Fitting a helical minibinder to bacterioferritin

The surface this binder covers on bacterioferritin from Halobacteroidaceae is mostly helical, a stretch of aromatic and aliphatic side chains interspersed with polar and charged ones.

The target sequence: MNKKLLLASLNWFYTLELEQVTLYEEQHRASNDDYIKEVLKHLADVEKGHVENIKKSIRELGSEPSRVGEIIGPIFGKPFSELTTMFGTVNLFNINILLESRAAHDYYKLINEVKDQGLLDVLIRNSIEEDMHRSWFVEQKRQLNKKKFKGQI

The 81-residue starting binder: MEEEREKRRKDRDLDDQVLELLSFYIDEIEEFAEKLKAERRKSDDPEDDEEALKRAIKFLDRILDRLQRLIMPIIIAELEE

The predicted pose of the binder on its target:
């Protein structure tokens, strides 16, 4: 992969990670369940770590994080969160599963084209963490469905 | 002189395109959300809520694809500056 395409891909991840930070922060504010609020805050903090790791990788390649990505990412997090809150806190998990699945897939595609070990370590770690987040949402959805069946005989 | 004027005009056009892109997609998301709210107020059927959620997931997936396709050329142009 040429350096310009690699930098463009990293700046797309920068944009997405900023969107996810804002998304989780807004979902945290909207949630009425104390446990879910704490997890959403933690996930926002993890995504902030991803943002910093990607910024560092962009700078190590001799560039700066995209001004366009920096503006666009956070702005989309709020309207995405508003869609999730229409369905209640429980159903936001399905939208978050989509977003985490897309992020992991996009990281996987880039991992296959990168040779630098330092960058590979960043991409692999971020991808694993996105997949762990997806799995947590899947489990929370499963447990809430289980609770509904017990309460609705 | 002419090269500098052309560059400033290109920079302003790019900023205008970014603002238009943001406004367009925000409006589209808000319009979609309003349609879903109206449909949900008309129905008490839990299966209608599940169908609305599936539509929202497909809509967000499409929006992300479109954003990536539109933003990537802008990021590439930014890198060429």

Two binder helices lie against the target. Helix 1 runs along target Ile72, Phe76 and Met86, while helix 2 reaches target Trp12, Phe80 and Arg102. All structures and binding outcomes here are model predictions, and experiments could show otherwise. Each trial makes substitutions in the parent, meaning the best binder so far.

Q: Would swapping the parent for K37E+A52L+E80S improve predicted binding?

A: No, it's a lateral change, and the parent stays. Glu37 rests against target Met86 as lysine did, and Ser80 trades a salt bridge with target Lys4 for a hydrogen bond. Leu52 loses alanine's contact with target Phe87.

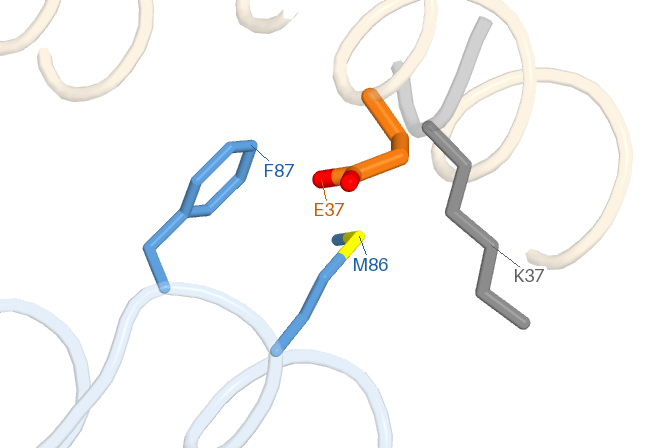
K37E near target Met86 and Phe87, with the old side chain gray, the new one orange and target residues blue. Only one of the repeated predictions is pictured each time, with dashes for its possible hydrogen bonds; the discussion ignores those that don't recur across predictions.

Q: With L60F+E80D, is the binder expected to hold on more firmly?

A: No, about as firmly as before, so neither is kept. On helix 2, Phe60 still meets target Phe80 and Ile95, exchanging Leu83 for Thr84. Asp80 preserves the salt bridge to target Lys4. Both substitutions conserve the general chemistry, which may explain the tie.

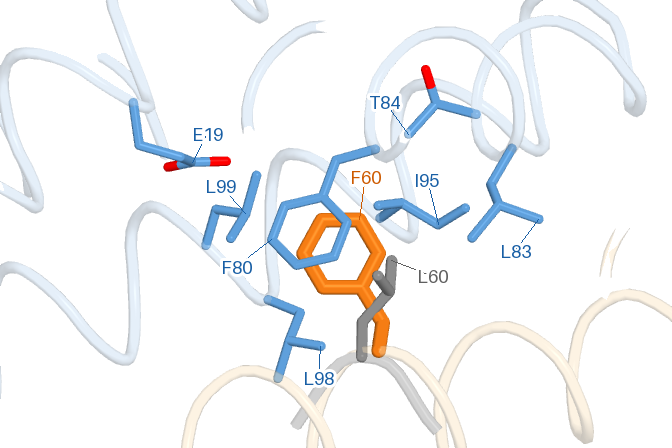
L60F among target residues including Phe80, Leu83, Thr84 and Ile95.

Q: If A33T+A52L+I74Y were the only difference from the parent, would binding remain the same?

A: No, it is predicted to increase, and this becomes the parent. On helix 1, Thr33 settles against target Leu83, which alanine only grazed. On helix 2, Leu52 and Tyr74 keep their predecessors' target partners, Phe87 and Val68. Larger side chains may fill the interface better, but none can be credited alone.

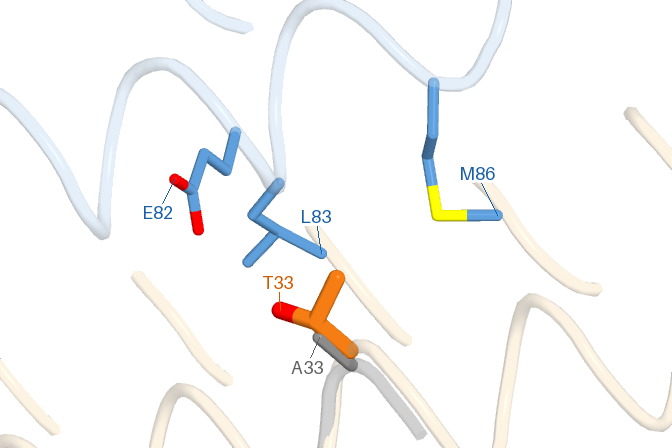
A33T beside target Glu82, Leu83 and Met86.

Q: How would R40K change the modelled interaction?

A: It likely wouldn't change it, and Arg40 stays. This helix 1 arginine hydrogen-bonds to the backbone of target Met86 and leans on Phe87, whereas lysine only brushes Met86. Those contacts appear dispensable here.

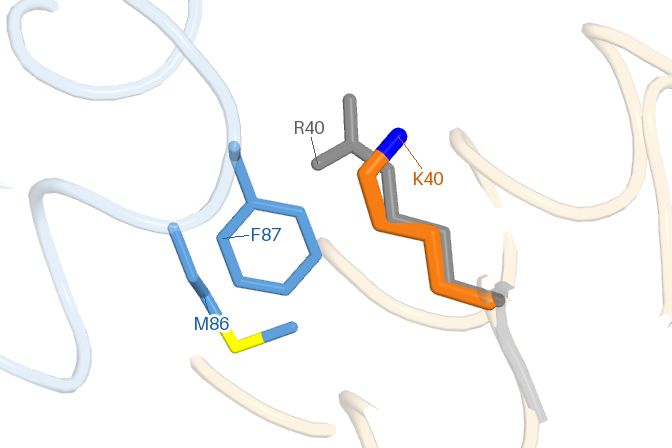
R40K beside target Met86 and Phe87.

Q: What is the predicted binding consequence of I57Y?

A: Enhanced binding, making this the new parent. Ile57 on helix 2 scarcely reaches the target, while tyrosine lies against target Leu98 and Leu99. The longer aromatic side chain probably covers this hydrophobic patch better, though contacts also shift elsewhere.

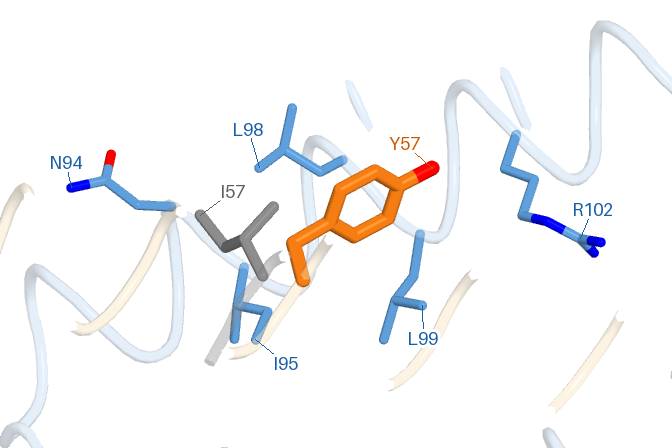
I57Y near target Ile95, Leu98 and Leu99.

Q: Would replacing the parent with I29V improve predicted binding?

A: No, it's a sideways move and is not kept. The shorter valine on helix 1 retains target Pro79 and Phe80 but loses Phe76, perhaps cheaply because other binder residues also cover that ring.

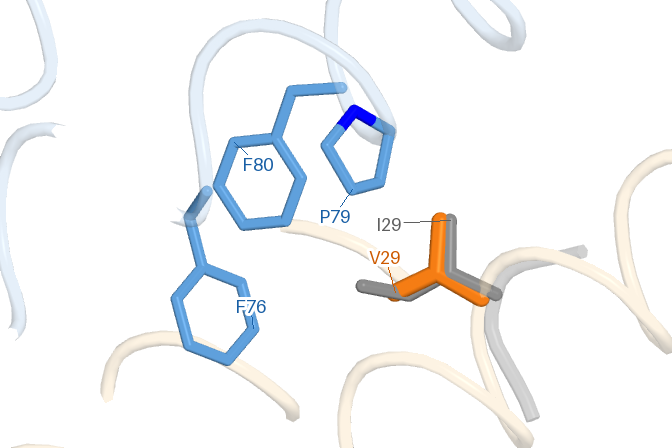
I29V beside target Phe76, Pro79 and Phe80.

Q: Would a binder carrying L53A+I71N+E78F hold the target more firmly?

A: No, far less firmly in the prediction, so the parent stands. Ala53 keeps only target Asn91. Asn71 gives up isoleucine's packing against target Trp12, Thr15 and Ile72. Phe78 cannot make glutamate's hydrogen bonds to target Ser66 and the backbone of Arg67 and Val68. Any of these helix 2 losses could contribute.

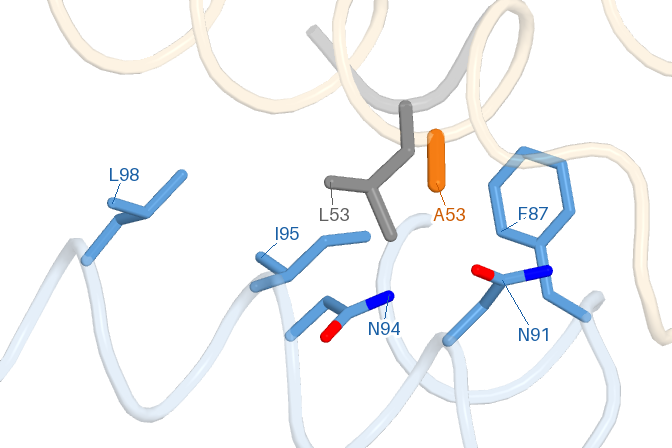
L53A near target Asn91, Asn94 and Ile95.

Q: If only I29K+I71V+L79K changed, would predicted binding stay the same?

A: No, it would fall sharply, and the set is dropped. Lys29 gains a salt bridge to target Glu82 but leaves Phe76 and Phe80. Val71 hardly reaches the target, and Lys79 exchanges target Leu7 and Ala8 for a hydrogen bond to the Glu64 backbone. The new polar contacts apparently cannot repay the lost hydrophobic packing.

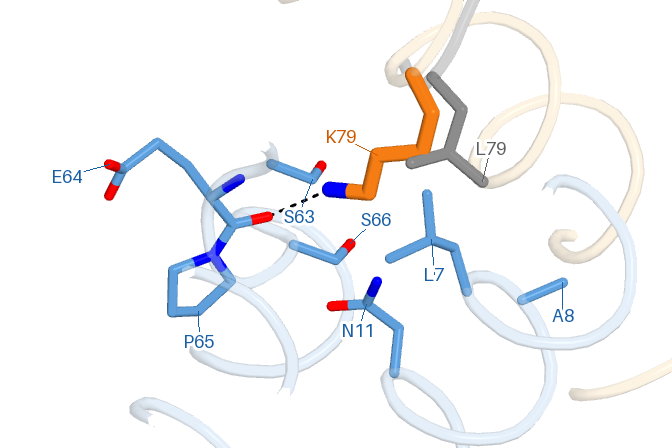
L79K near target Leu7, Ala8 and Glu64.

Q: How would D49K+I75L change the interaction?

A: It is predicted to weaken it, so the parent stays. Binder position 49 is marginal to the interface either way. Leu75 keeps target Asn11 but swaps Ala8 for Trp12 and Val68, and binder Arg40 loses a hydrogen bond. These contacts don't clearly explain the decline.

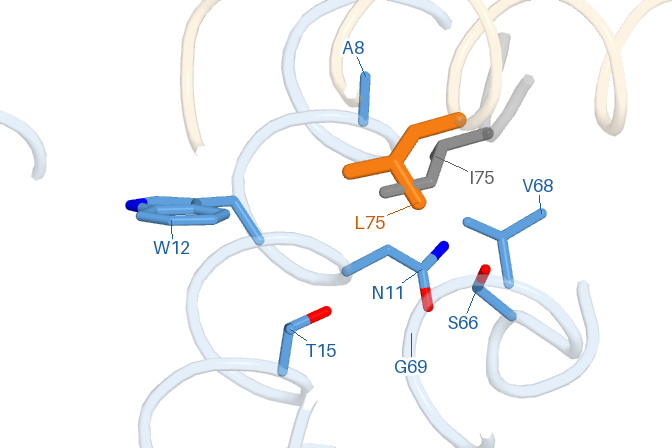
I75L near target Ala8, Asn11, Trp12 and Val68.

Q: In short, what does V18L+L60K do to predicted binding?

A: It enhances it, and both carry forward. Leu18 on helix 1 reaches target Ile72, where valine had no stable contact. Lys60 keeps target Phe80, trades Leu83 for Leu99 and forms a salt bridge with Glu19. Lysine plausibly suits this spot because its carbon chain can pack while its charged tip finds a partner. Either substitution, or both, could be responsible.

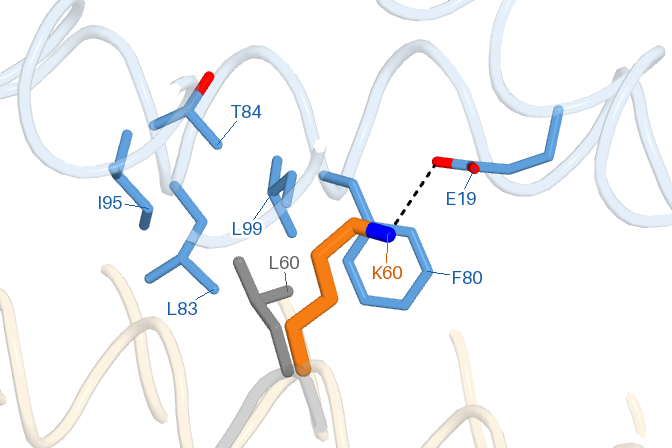
L60K near target Glu19, Phe80 and Leu99.

Q: Would trading the parent for E50Q+L79E improve predicted binding?

A: No, it's an even trade, and the parent remains. Binder position 50 has no lasting target contact either way. Glu79 keeps target Leu7 and hydrogen-bonds to Asn11 and Ser63, possibly offsetting the loss of Ala8.

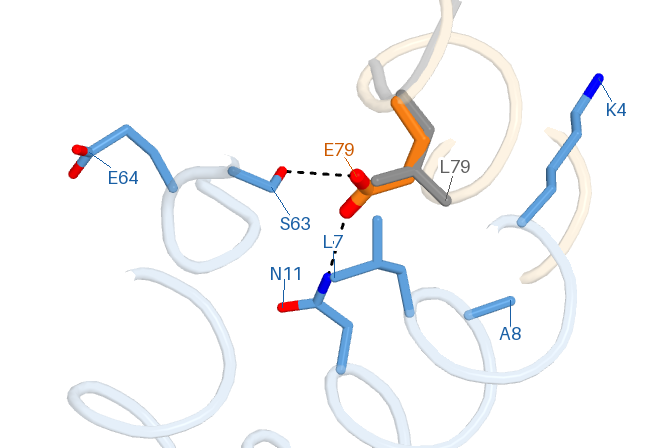
L79E near target Leu7, Asn11 and Ser63.

Q: Given L53F, would the modelled grip be firmer?

A: No, about the same, and Leu53 stays. Phenylalanine retains target Asn91 and Asn94, adds Phe87 and Leu98, and loses Ile95. Extra bulk seems to buy nothing here.

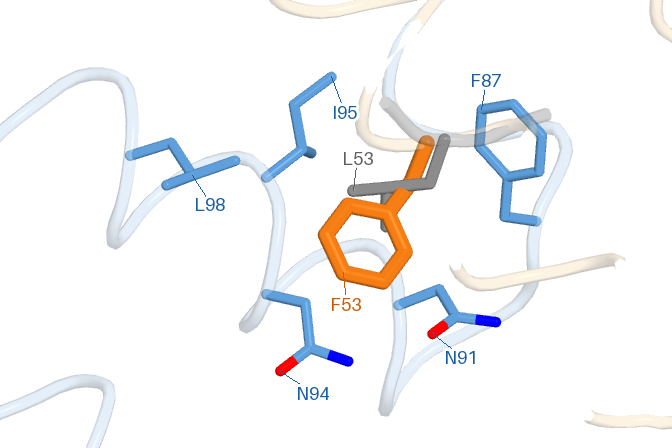
L53F near target Phe87, Asn91, Asn94 and Leu98.

Q: With K7A as the only difference, would binding remain the same?

A: Yes, it is predicted to, so the parent is unchanged. Neither lysine nor alanine engages the target from this early position in helix 1.

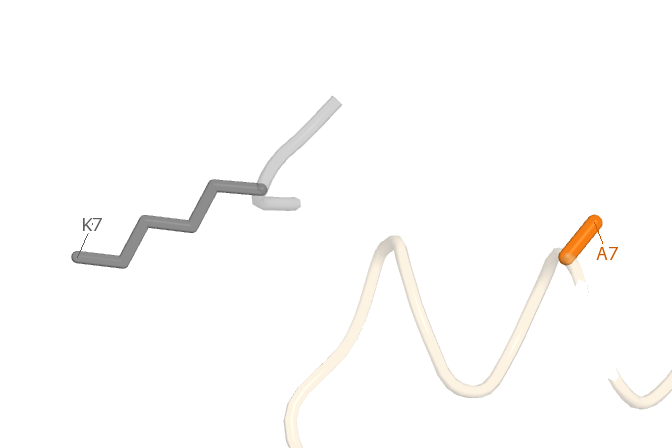
K7A, with the old binder laid onto the new pose and no target residue close enough to draw.

Q: How would R40K+K60Y+I75V alter the modelled interaction?

A: It would weaken it, and none is kept. Tyr60 finds hydrophobic partners but loses the salt bridge to target Glu19, Lys40 lacks arginine's hydrogen bonds to the target backbone, and Val75 adds target Ala8. The binder also shifts, taking its Leu22, Tyr25 and Ile29 off target Phe76. R40K alone was neutral in an earlier parent, which points tentatively to the other substitutions.

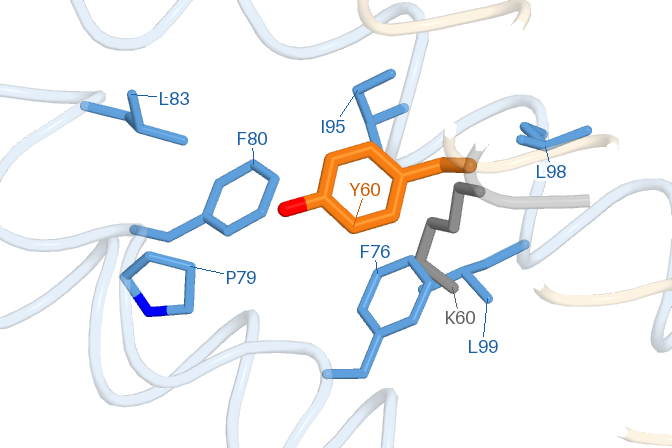
K60Y near target Phe76, Phe80 and Ile95.

Q: What is the expected effect of L53A on binding?

A: Unaltered binding, and the parent stays. Alanine loses target Asn94 but still touches Asn91 and Ile95. This suggests that the earlier drop with L53A+I71N+E78F owed more to binder positions 71 or 78.

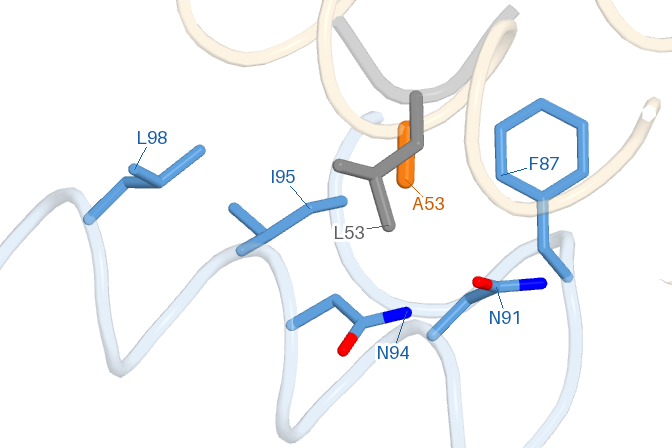
L53A beside target Asn91, Asn94 and Ile95.

Q: Would swapping the parent for L18A+L53V+Y74D improve predicted binding?

A: No, it's a large setback and is discarded. Ala18 falls short of target Ile72, Asp74 leaves target Val68, and binder Glu78 loses its hold on target Ser66. Val53 meets target Phe87 and Asn91. Since binder position 53 tolerates both alanine and phenylalanine, the other two substitutions are likelier causes.

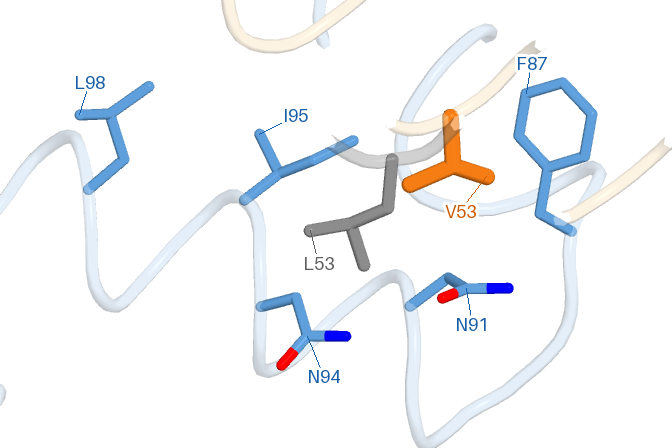
L53V near target Phe87, Asn91, Asn94 and Ile95.

The best design overall carries V18L+A33T+A52L+I57Y+L60K+I74Y. It is predicted to bind far better than the start, with a confidently modelled interface.

Its sequence: MEEEREKRRKDRDLDDQLLELLSFYIDEIEEFTEKLKAERRKSDDPEDDEELLKRAYKFKDRILDRLQRLIMPYIIAELEE

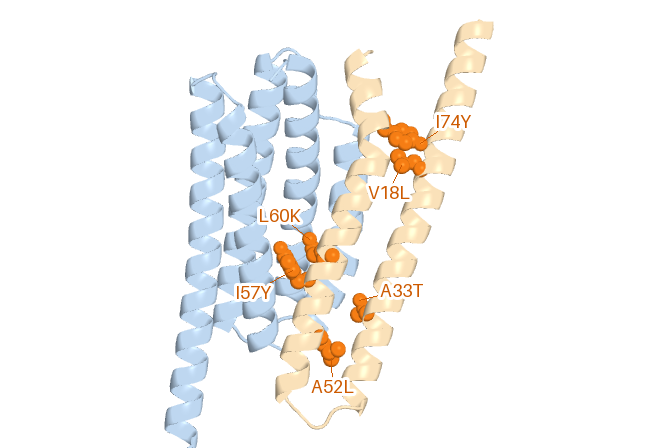
The final complex, with the target pale blue, the binder pale orange and side chains that differ from the start as orange spheres.

The predictions favor broad hydrophobic coverage of this target. Binder Leu22, Tyr25, Ile26 and Ile29 cover the area around target Phe76, while binder Leu18, Ile71 and Tyr74 gather around target Val68 and Ile72. Tyrosine at binder position 57, against target Leu98 and Leu99, is the only gain traced to a single substitution. Binder Thr33 and Leu52 add to the coverage, though their individual value is untested.

Charged side chains appear favored where they have partners and preserve packing: binder Lys60 with target Glu19, and binder Glu78 with target Ser66 and the adjacent backbone. Binder positions 7 and 53 look tolerant. The predictions argue against combinations that strip hydrophobic contact by putting small or polar side chains at binder positions 18, 71 and 74, or lysine at 29, even when a new salt bridge forms.